Antibody mutations at a proline loop of a TrkA domain protein

A proline, followed by a glycine in a short loop, marks this site on the target, a TrkA domain protein. The neighbouring strands carry a mix of hydrophobic and charged side chains.

Target sequence: MNIERTTLPGIGVRHTFTTGQGRRIGIVEYQVGDRRDIVHDDPDDPDRMVSLTLTRSEASALAALLGFPELVAVAA

Starting antibody Fv: VH: EVQLVQSGAEVKKPGASVKVSCKASGYTFTSYSMHWVRQAPGQGLEWIGGIDPLMRYAIYRRKFQGRVTMTADTSTSTVYMELSSLRSEDTAVYYCARGDVTPLDYWGQGTLVTVSS VL: DVQVTQSPSSLSASVGDRVTITCRSSQSTEDSDGINSLSWYLHKPGKAPQLLIYEASNRASGVPDRFSGSGSGTDFTLTISSLQPEDFATYYCMQDMYDQLTFGQGTKVEIK

Predicted structure:
């Protein structure tokens, strides 16, 4: 999997990868605060981006659930 | 070896639109943001906005919101800025500049846009 | 919106002088990691601007060591320790936080 990292002046850092189905997913870590955005293309409109805003702890929980859901249930 | 080459000077009438291009070479185009900065005669530098060319996500300074559109074409490594509803105070030299942790490290040569009645 | 103001607006100096330019941001430039997102640029007529200093105090590649930056939070200083003939230009600070890049109004350094 090829992960690209881009510094976005005024905003923060974005990491991007492409799924096996060809969908592009970006994760934005903001310079200030605990905000994390998940950004992806809209398959019906290539000029539209869709985003979901998470706190740092919500993003951590999502990452754990996606990777190791059994361990998250035990740790919680 | 990083180069940003902009399109040529434009003369426009009030109310028209202008589209300036910035072609990048010498680096991985999608790994850096691209920003547009202008300087009107006798004035300082003014940031207009920036675009993430990979995700084609753009951020605009509030005063330009609704009049500016930035797009990117990864197949030609080119960013475009279109400014609509032109006024005489939009007369300026428009620069593109590459965004990185060293924030605006490489700049284009500038494009003079003149808006005259 | 973030306002950035520089002082002075212009100054006259001779070759060899020490020149100090100040920059003030209406909001802190310090990010969550303690890094100050403030940079300094040199601009000469007919040329593109040139990055001098980033992250308040780091010199960009190829910038002579007579240029130095200092400060944190909201107050910053660019110092030219011994002014050279090629240093007569307009200098700008810029903050890059809060979803915006904001330049100061500029400081013109002229030959006396």
């Amino acid at each position: 999997m090829n992960i690209e990292r881009t510094t976005l002046p005024g905003i923060g850092v974005r990491h991007t990868f492409t799924t096996g189905q060809g969908r592009r997913i970006g994760i934005v870590e903001y310079q200030v605060g605990d905000r994390r955005d998940i950004v992806h293309d809209d398959p019906d409109d290539p000029d539209r981006m869709v985003s979901l805003t998470l706190t740092r702890s919500e993003a951590s929980a999502l990452a754990a659930l996606l990777g190791f859901p059994e361990l998250v249930a035990v740790a919680a | 070896e990083v180069q940003l080459v902009q399109s040529g000077a434009e003369v426009k009438k009030p109310g028209a639109s202008v589209k300036v291009s910035c072609k990048a070479s010498g680096y991985t185009f999608t790994s850096y943001s691209m920003h547009w900065v202008r300087q009107a005669p006798g004035q300082g530098l003014e940031w207009i906005g920036g675009i993430d060319p990979l995700m084609r996500y753009a951020i605009y300074r509030r005063k330009f919101q609704g009049r500016v559109t930035m797009t990117a074409d990864t197949s030609t490594s080119t960013v475009y800025m279109e400014l609509s509803s032109l006024r005489s105070e939009d007369t300026a030299v428009y620069y593109c500049a590459r965004g990185d942790v060293t924030p605006l490290d490489y700049w284009g040569q500038g494009t003079l846009v003149t808006v005259s009645s | 919106d973030v306002q950035v103001t520089q002082s002075p607006s212009s100054l006259s100096a001779s070759v060899g002088d020490r020149v100090t330019i100040t920059c003030r941001s209406s909001q802190s430039t310090e990010d969550s990691d303690g890094i100050n997102s403030l940079s300094w640029y040199l601009h000469k007529p007919g040329k593109a601007p040139q990055l001098l200093i980033y992250e308040a105090s780091n010199r960009a590649s190829g910038v002579p060591d007579r240029f130095s930056g200092s400060g944190s939070g909201t107050d910053f200083t660019l110092t030219i320790s011994s002014l050279q003939p090629e240093d007569f230009a307009t200098y700008y600070c810029m903050q890059d936080m809060y979803d915006q890049l904001t330049f100061g109004q500029g400081t013109k350094v002229e030959i006396k």

All structures and binding effects described here are computed, and none has been measured. Residues are numbered sequentially along each chain, without an antibody numbering scheme. Each design mutates the best one so far, called the incumbent, and is compared with it.

1. Light-chain Ser32, in CDR-L1, hydrogen-bonds to the backbone of target Gln31 and Gly33. What does Ser32→Val do? Prediction: Binding is about as likely as before, and the start remains the incumbent. Valine keeps the backbone-to-backbone bond with Gln31 and rests against target Gln31 and Val32, perhaps offsetting the lost hydroxyl bonds.

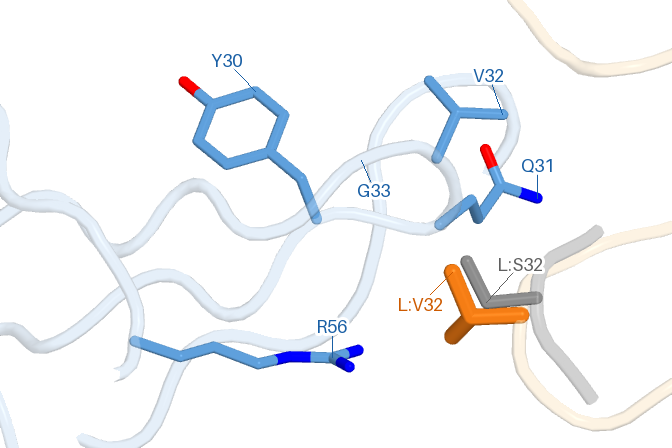
Light-chain Ser32→Val near target Gln31, Val32 and Gly33, with the old side chain gray, the new one orange and target residues blue. Each close-up shows one of several predicted models, with close polar atoms joined by dashes; some don't hold up in repeat predictions, and the text doesn't count them.

2. Heavy-chain Ser33, in CDR-H1, grazes the target from Thr6 to Pro9. How does Ser33→Val fare? Prediction: The model finds this design less likely to bind. Valine has no reliable placement, so the cause is uncertain, though serine's size or hydroxyl may matter.

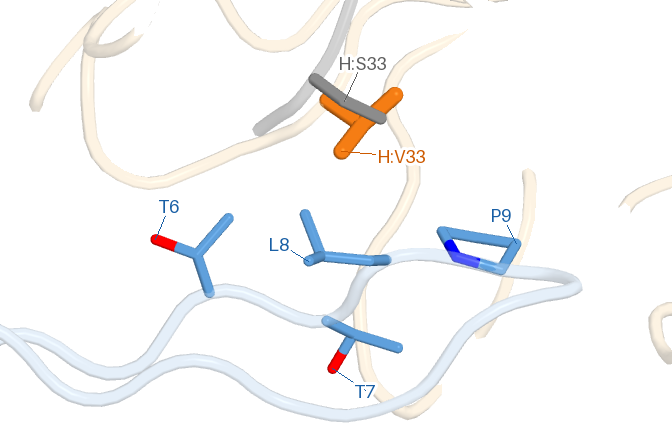
Heavy-chain Ser33→Val beside target Thr6, Thr7, Leu8 and Pro9.

3. Heavy-chain Asp100, in CDR-H3, lightly contacts target Thr7 and Pro9. What follows from Asp100→Leu? Prediction: Binding becomes less likely, so aspartate stays. Leucine's position is unresolved, and the contacts do not explain the loss.

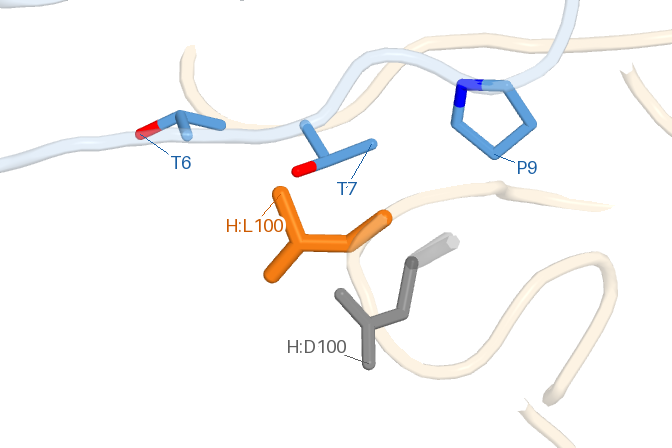
Heavy-chain Asp100→Leu with target Thr6, Thr7 and Pro9.

4. What if light-chain Ser32, with its bonds to target Gln31 and Gly33, takes the mutation Ser32→Leu? Prediction: The modelled chance of binding hardly moves, and serine is retained. Leucine only brushes those two residues, which suggests that serine's hydrogen bonds contribute little overall.

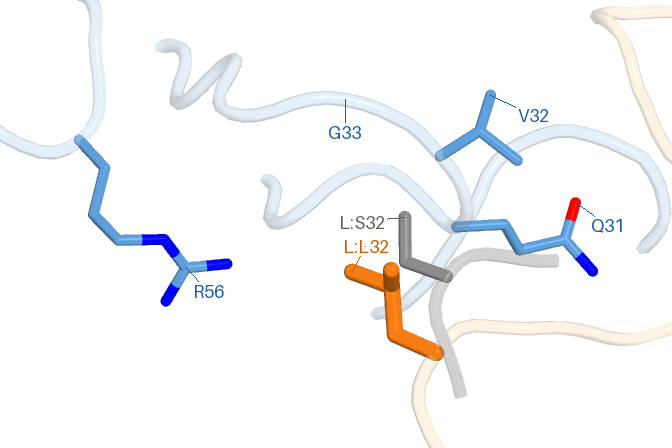
Light-chain Ser32→Leu near target Gln31, Val32 and Gly33.

5. Heavy-chain Ile59, in CDR-H2, lies against target Ile11. Does Ile59→Val matter? Prediction: The design is about as likely to bind as the incumbent, which stands. Valine still reaches Ile11, so this hydrophobic contact appears to tolerate a side chain one carbon smaller.

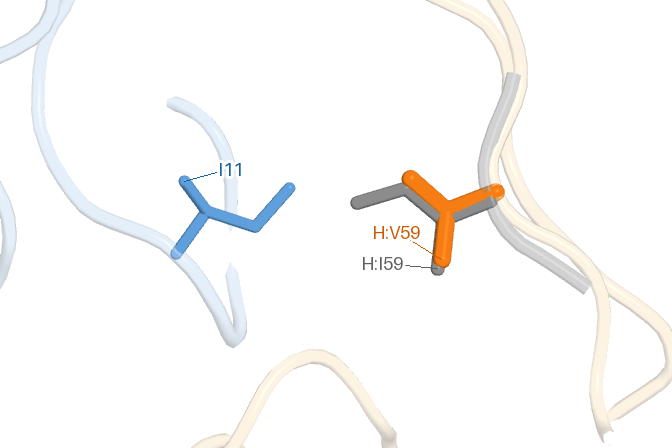
Heavy-chain Ile59→Val beside target Ile11.

6. Heavy-chain Tyr32, in CDR-H1, makes only glancing contact with target Thr6. What comes of Tyr32→Asn? Prediction: The model sees no real change, and tyrosine stays. Asparagine cannot be placed with confidence, but the result suggests that the aromatic ring adds little.

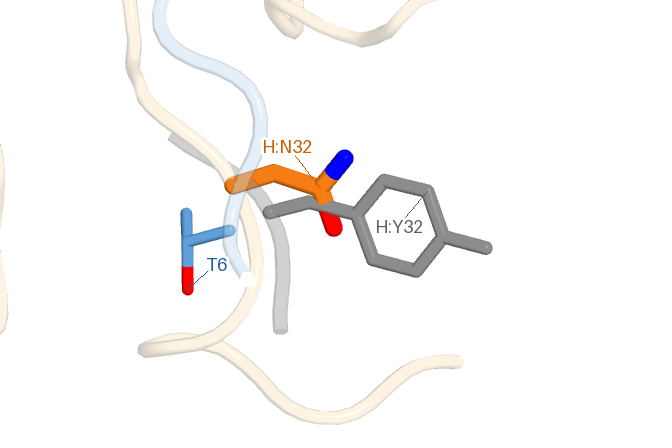
Heavy-chain Tyr32→Asn with target Thr6.

7. Light-chain Asp99, in CDR-L3, shares a backbone hydrogen bond with target Gly10. How does Asp99→Tyr compare? Prediction: Binding is neither more nor less likely, leaving the incumbent in place. Tyrosine preserves that bond and leans on target Tyr30, while light-chain Ser32 loses a bond to the backbone of target Gln31. Neither the added ring nor the removal of charge seems to bring a net benefit.

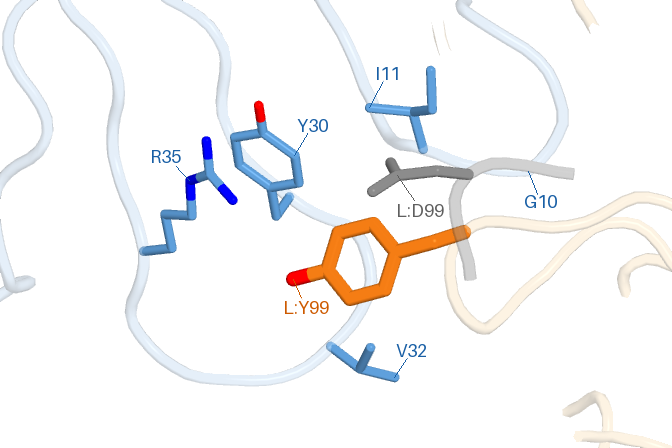
Light-chain Asp99→Tyr among target Gly10, Ile11, Tyr30 and Val32.

8. Heavy-chain Val101, in CDR-H3, sits against target Thr7. What happens with Val101→Asp? Prediction: The likelihood of binding stays level, and valine is kept. Aspartate also meets Thr7, so this contact apparently does not require a hydrophobic partner.

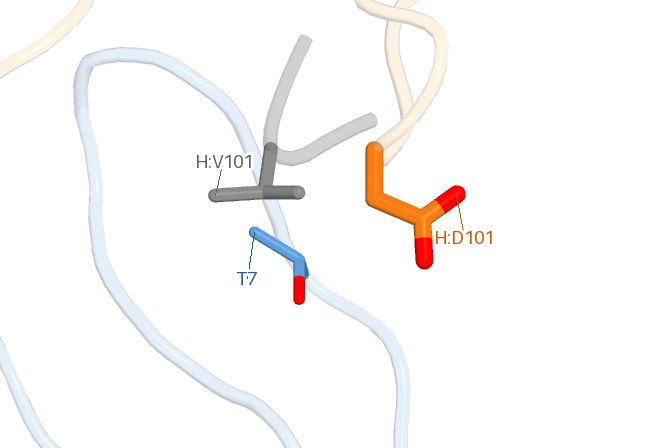
Heavy-chain Val101→Asp next to target Thr7.

9. Heavy-chain Ser33 skims target Thr6 through Pro9. What is the effect of Ser33→Gly? Prediction: This design is less likely to bind, by the model, and is set aside. No dependable pose emerges for glycine. Since removing the side chain also hurts, crowding alone is unlikely to explain this position, and the hydroxyl may help to hold the local shape.

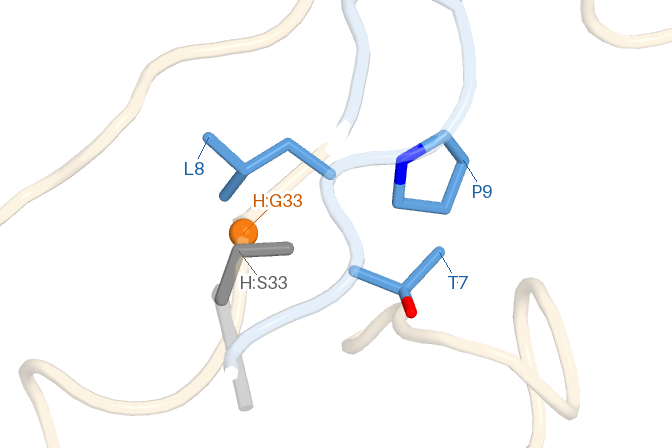
Heavy-chain Ser33→Gly near target Thr7, Leu8 and Pro9.

10. At the same light contact with target Thr6 through Pro9, what does heavy-chain Ser33→Leu do? Prediction: The modelled chance of binding falls, so serine remains. Leucine's placement is uncertain. Like valine and glycine, it lacks the small polar group that this position seems to prefer.

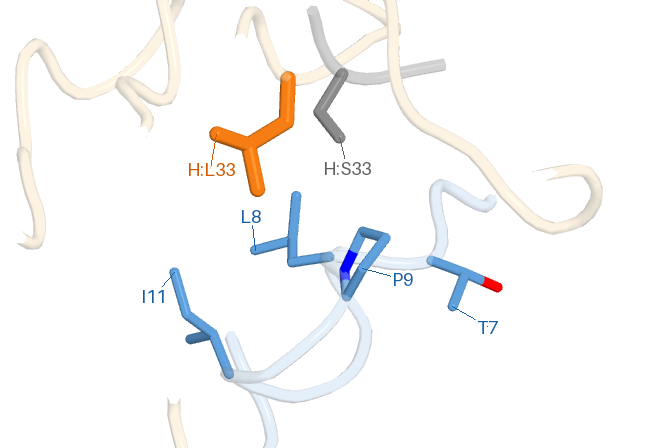
Heavy-chain Ser33→Leu with target Thr7, Leu8, Pro9 and Ile11.

11. Light-chain Tyr98, in CDR-L3, just reaches target Gly10 and Gln31. Where does Tyr98→Trp leave the design? Prediction: It is about equally likely to bind, and the mutation is not kept. Tryptophan lies against target Val32 and forms a backbone bond with Gly10, but these added contacts bring no evident advantage.

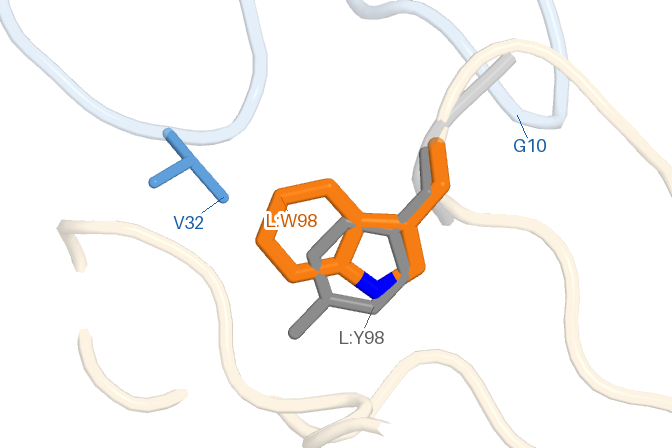
Light-chain Tyr98→Trp beside target Gly10 and Val32.

12. Heavy-chain Ala58, in CDR-H2, has no consistent contact with the target. What does Ala58→Thr change? Prediction: The design is more likely to bind and becomes the incumbent. Threonine makes no lasting contact either, and heavy-chain Asp52 stops packing against target Arg14. The contacts do not explain the gain, though an effect on loop shape is possible.

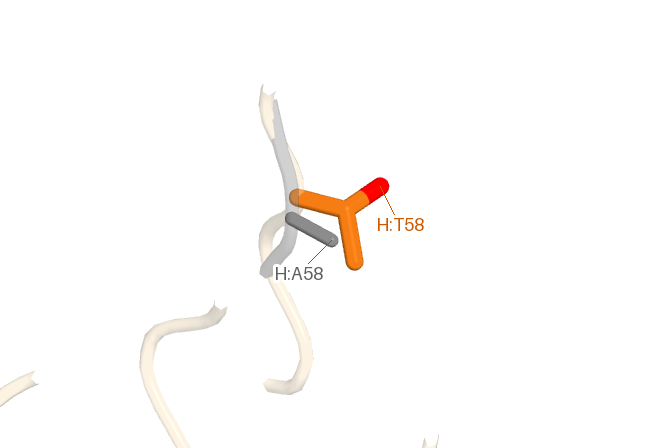
Heavy-chain Ala58→Thr, with no target residue close enough to be drawn.

13. Next door, heavy-chain Tyr57 rests on target Ile11. How does Tyr57→Lys fare? Prediction: Binding becomes more likely, and Lys57 joins Thr58 in the incumbent. Lysine gives up the Ile11 contact and comes near target Arg35, a like charge, which does not account for the improvement. Attraction to nearby target Asp37 may outweigh that repulsion.

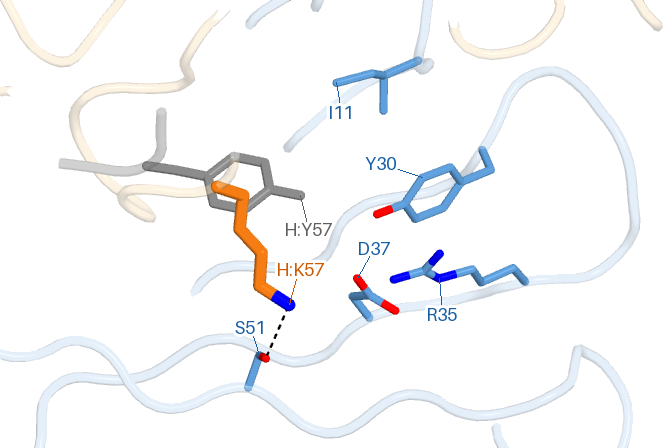
Heavy-chain Tyr57→Lys among target Ile11, Arg35, Asp37 and Ser51.

14. In this incumbent, heavy-chain Ser33 lightly touches target Leu8 and Pro9. What follows from Ser33→Glu? Prediction: The model makes binding far less likely, and the mutation is dropped. Glutamate has no trustworthy pose. Besides losing serine's fit, it may bring a charge against nonpolar side chains that cannot compensate for it.

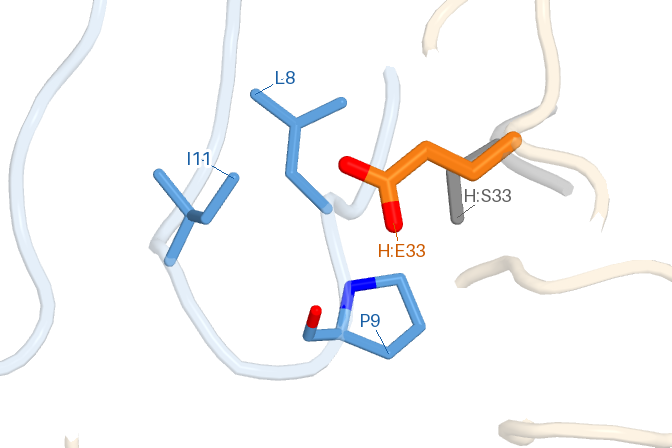
Heavy-chain Ser33→Glu near target Leu8, Pro9 and Ile11.

15. Heavy-chain His35, in CDR-H1, brushes target Pro9. What happens with His35→Trp? Prediction: This design is much less likely to bind, so histidine stays. The model cannot settle on a position for tryptophan, whose larger ring system plausibly crowds the space that receives the proline loop.

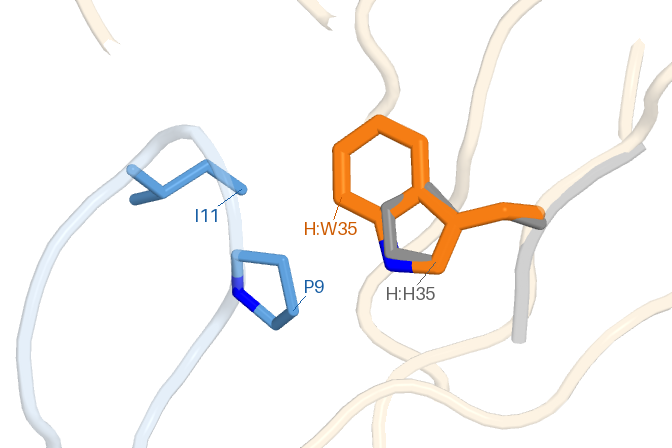
Heavy-chain His35→Trp beside target Pro9 and Ile11.

16. Heavy-chain Leu54, in CDR-H2, lies along target Arg14 and Arg24. How does Leu54→Asp compare? Prediction: Binding is less likely than with the incumbent, which keeps leucine. Aspartate forms salt bridges with both arginines, and both it and heavy-chain Asp52 pack against Arg14. However, heavy-chain Ser31 loses its hydrogen bonds to target Glu4 and Thr6. The new ion pairs may not repay the cost of stripping water from a carboxylate and giving up leucine's nonpolar surface.

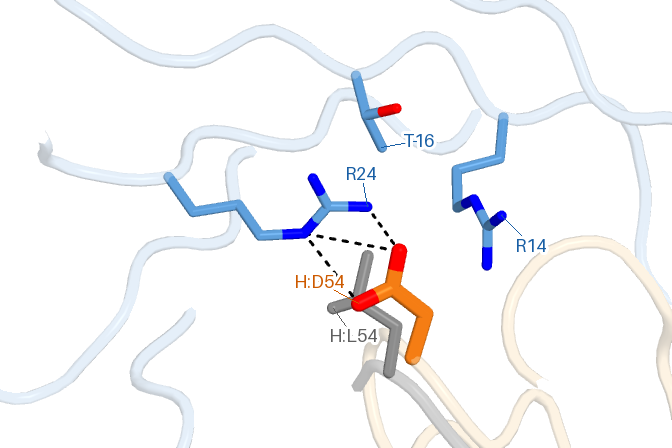
Heavy-chain Leu54→Asp with target Arg14, Thr16 and Arg24.

17. Light-chain Asp99 still meets target Gly10 backbone to backbone. What does Asp99→Asn do? Prediction: The design is far more likely to bind and takes over as incumbent. Asparagine hydrogen-bonds to the backbone of target Gly10, Ile11, Gln31 and Val32, packs against the last two, and bonds to Gln31 through its own backbone. Its amide can donate hydrogen bonds where aspartate's carboxylate cannot, probably tying the two target loops together in a way tyrosine's shape does not allow. Elsewhere, heavy-chain Ser33 and Asp52 gain packing against target Leu8 and Arg14, respectively, and heavy-chain His35 bonds to the backbone of target Pro9. Heavy-chain Ser31 loses its bonds to target Glu4 and Thr6, and light-chain Met97 its packing with target Gln31.

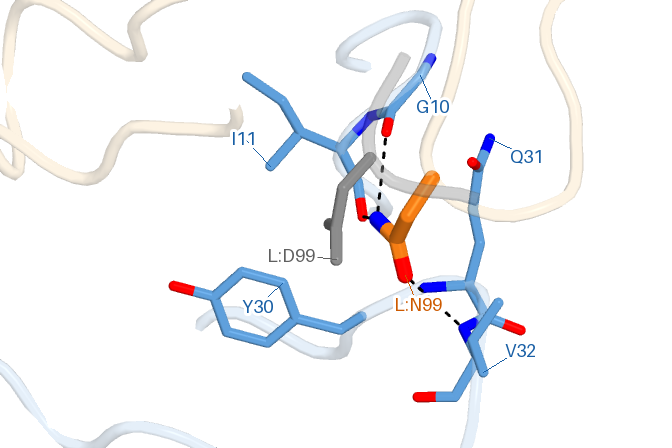
Light-chain Asp99→Asn among target Gly10, Ile11, Gln31 and Val32.

18. Heavy-chain Met55, in CDR-H2, covers target Arg14, Gly26, Val28, Val39 and Met49. What comes of Met55→Phe? Prediction: The chance of binding is essentially unchanged, and methionine stays. Phenylalanine covers the same patch and adds target Thr16, while heavy-chain Leu54 loses its packing with target Arg24. This largely nonpolar surface seems to accept either large hydrophobic side chain.

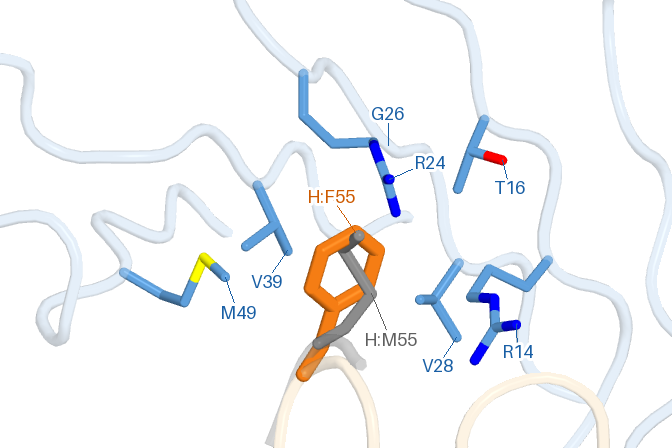
Heavy-chain Met55→Phe with target Arg14, Thr16, Val28, Val39 and Met49.

The best design overall combines heavy-chain Tyr57→Lys/Ala58→Thr with light-chain Asp99→Asn. By the model, it is far more likely to bind than the start, and its interface is predicted with confidence.

Final sequence: VH: EVQLVQSGAEVKKPGASVKVSCKASGYTFTSYSMHWVRQAPGQGLEWIGGIDPLMRKTIYRRKFQGRVTMTADTSTSTVYMELSSLRSEDTAVYYCARGDVTPLDYWGQGTLVTVSS VL: DVQVTQSPSSLSASVGDRVTITCRSSQSTEDSDGINSLSWYLHKPGKAPQLLIYEASNRASGVPDRFSGSGSGTDFTLTISSLQPEDFATYYCMQDMYNQLTFGQGTKVEIK

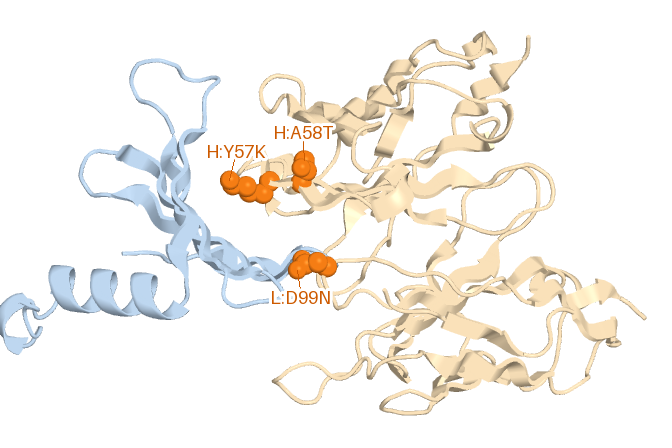
The whole final complex, with the target pale blue, the antibody pale orange and side chains that differ from the start as orange spheres.

Against this target, the predictions favor hydrogen bonds to the backbone around its Pro9–Gly10 and Gln31–Val32 loops. Light-chain position 99 does best with a compact amide that reaches both, supported by backbone bonds from light-chain Asp96 and Tyr98. Heavy-chain Ser33, His35 and Pro103 fit around target Leu8 and Pro9.

On the strands, the favored arrangement pairs heavy-chain Asp52 with target Arg14 and keeps hydrophobic side chains at heavy-chain positions 54, 55 and 59. In the final model, heavy-chain Lys57 forms a salt bridge with target Asp37 and a hydrogen bond with target Ser51, while heavy-chain Thr58 seems to help indirectly.

Light-chain positions 32 and 98 and heavy-chain positions 32 and 101 tolerate the mutations tried. In the heavy chain, the predictions argue against replacing Ser33, enlarging His35 to tryptophan, exchanging Asp100 for leucine, or trading Leu54 for aspartate, even though that trade creates salt bridges.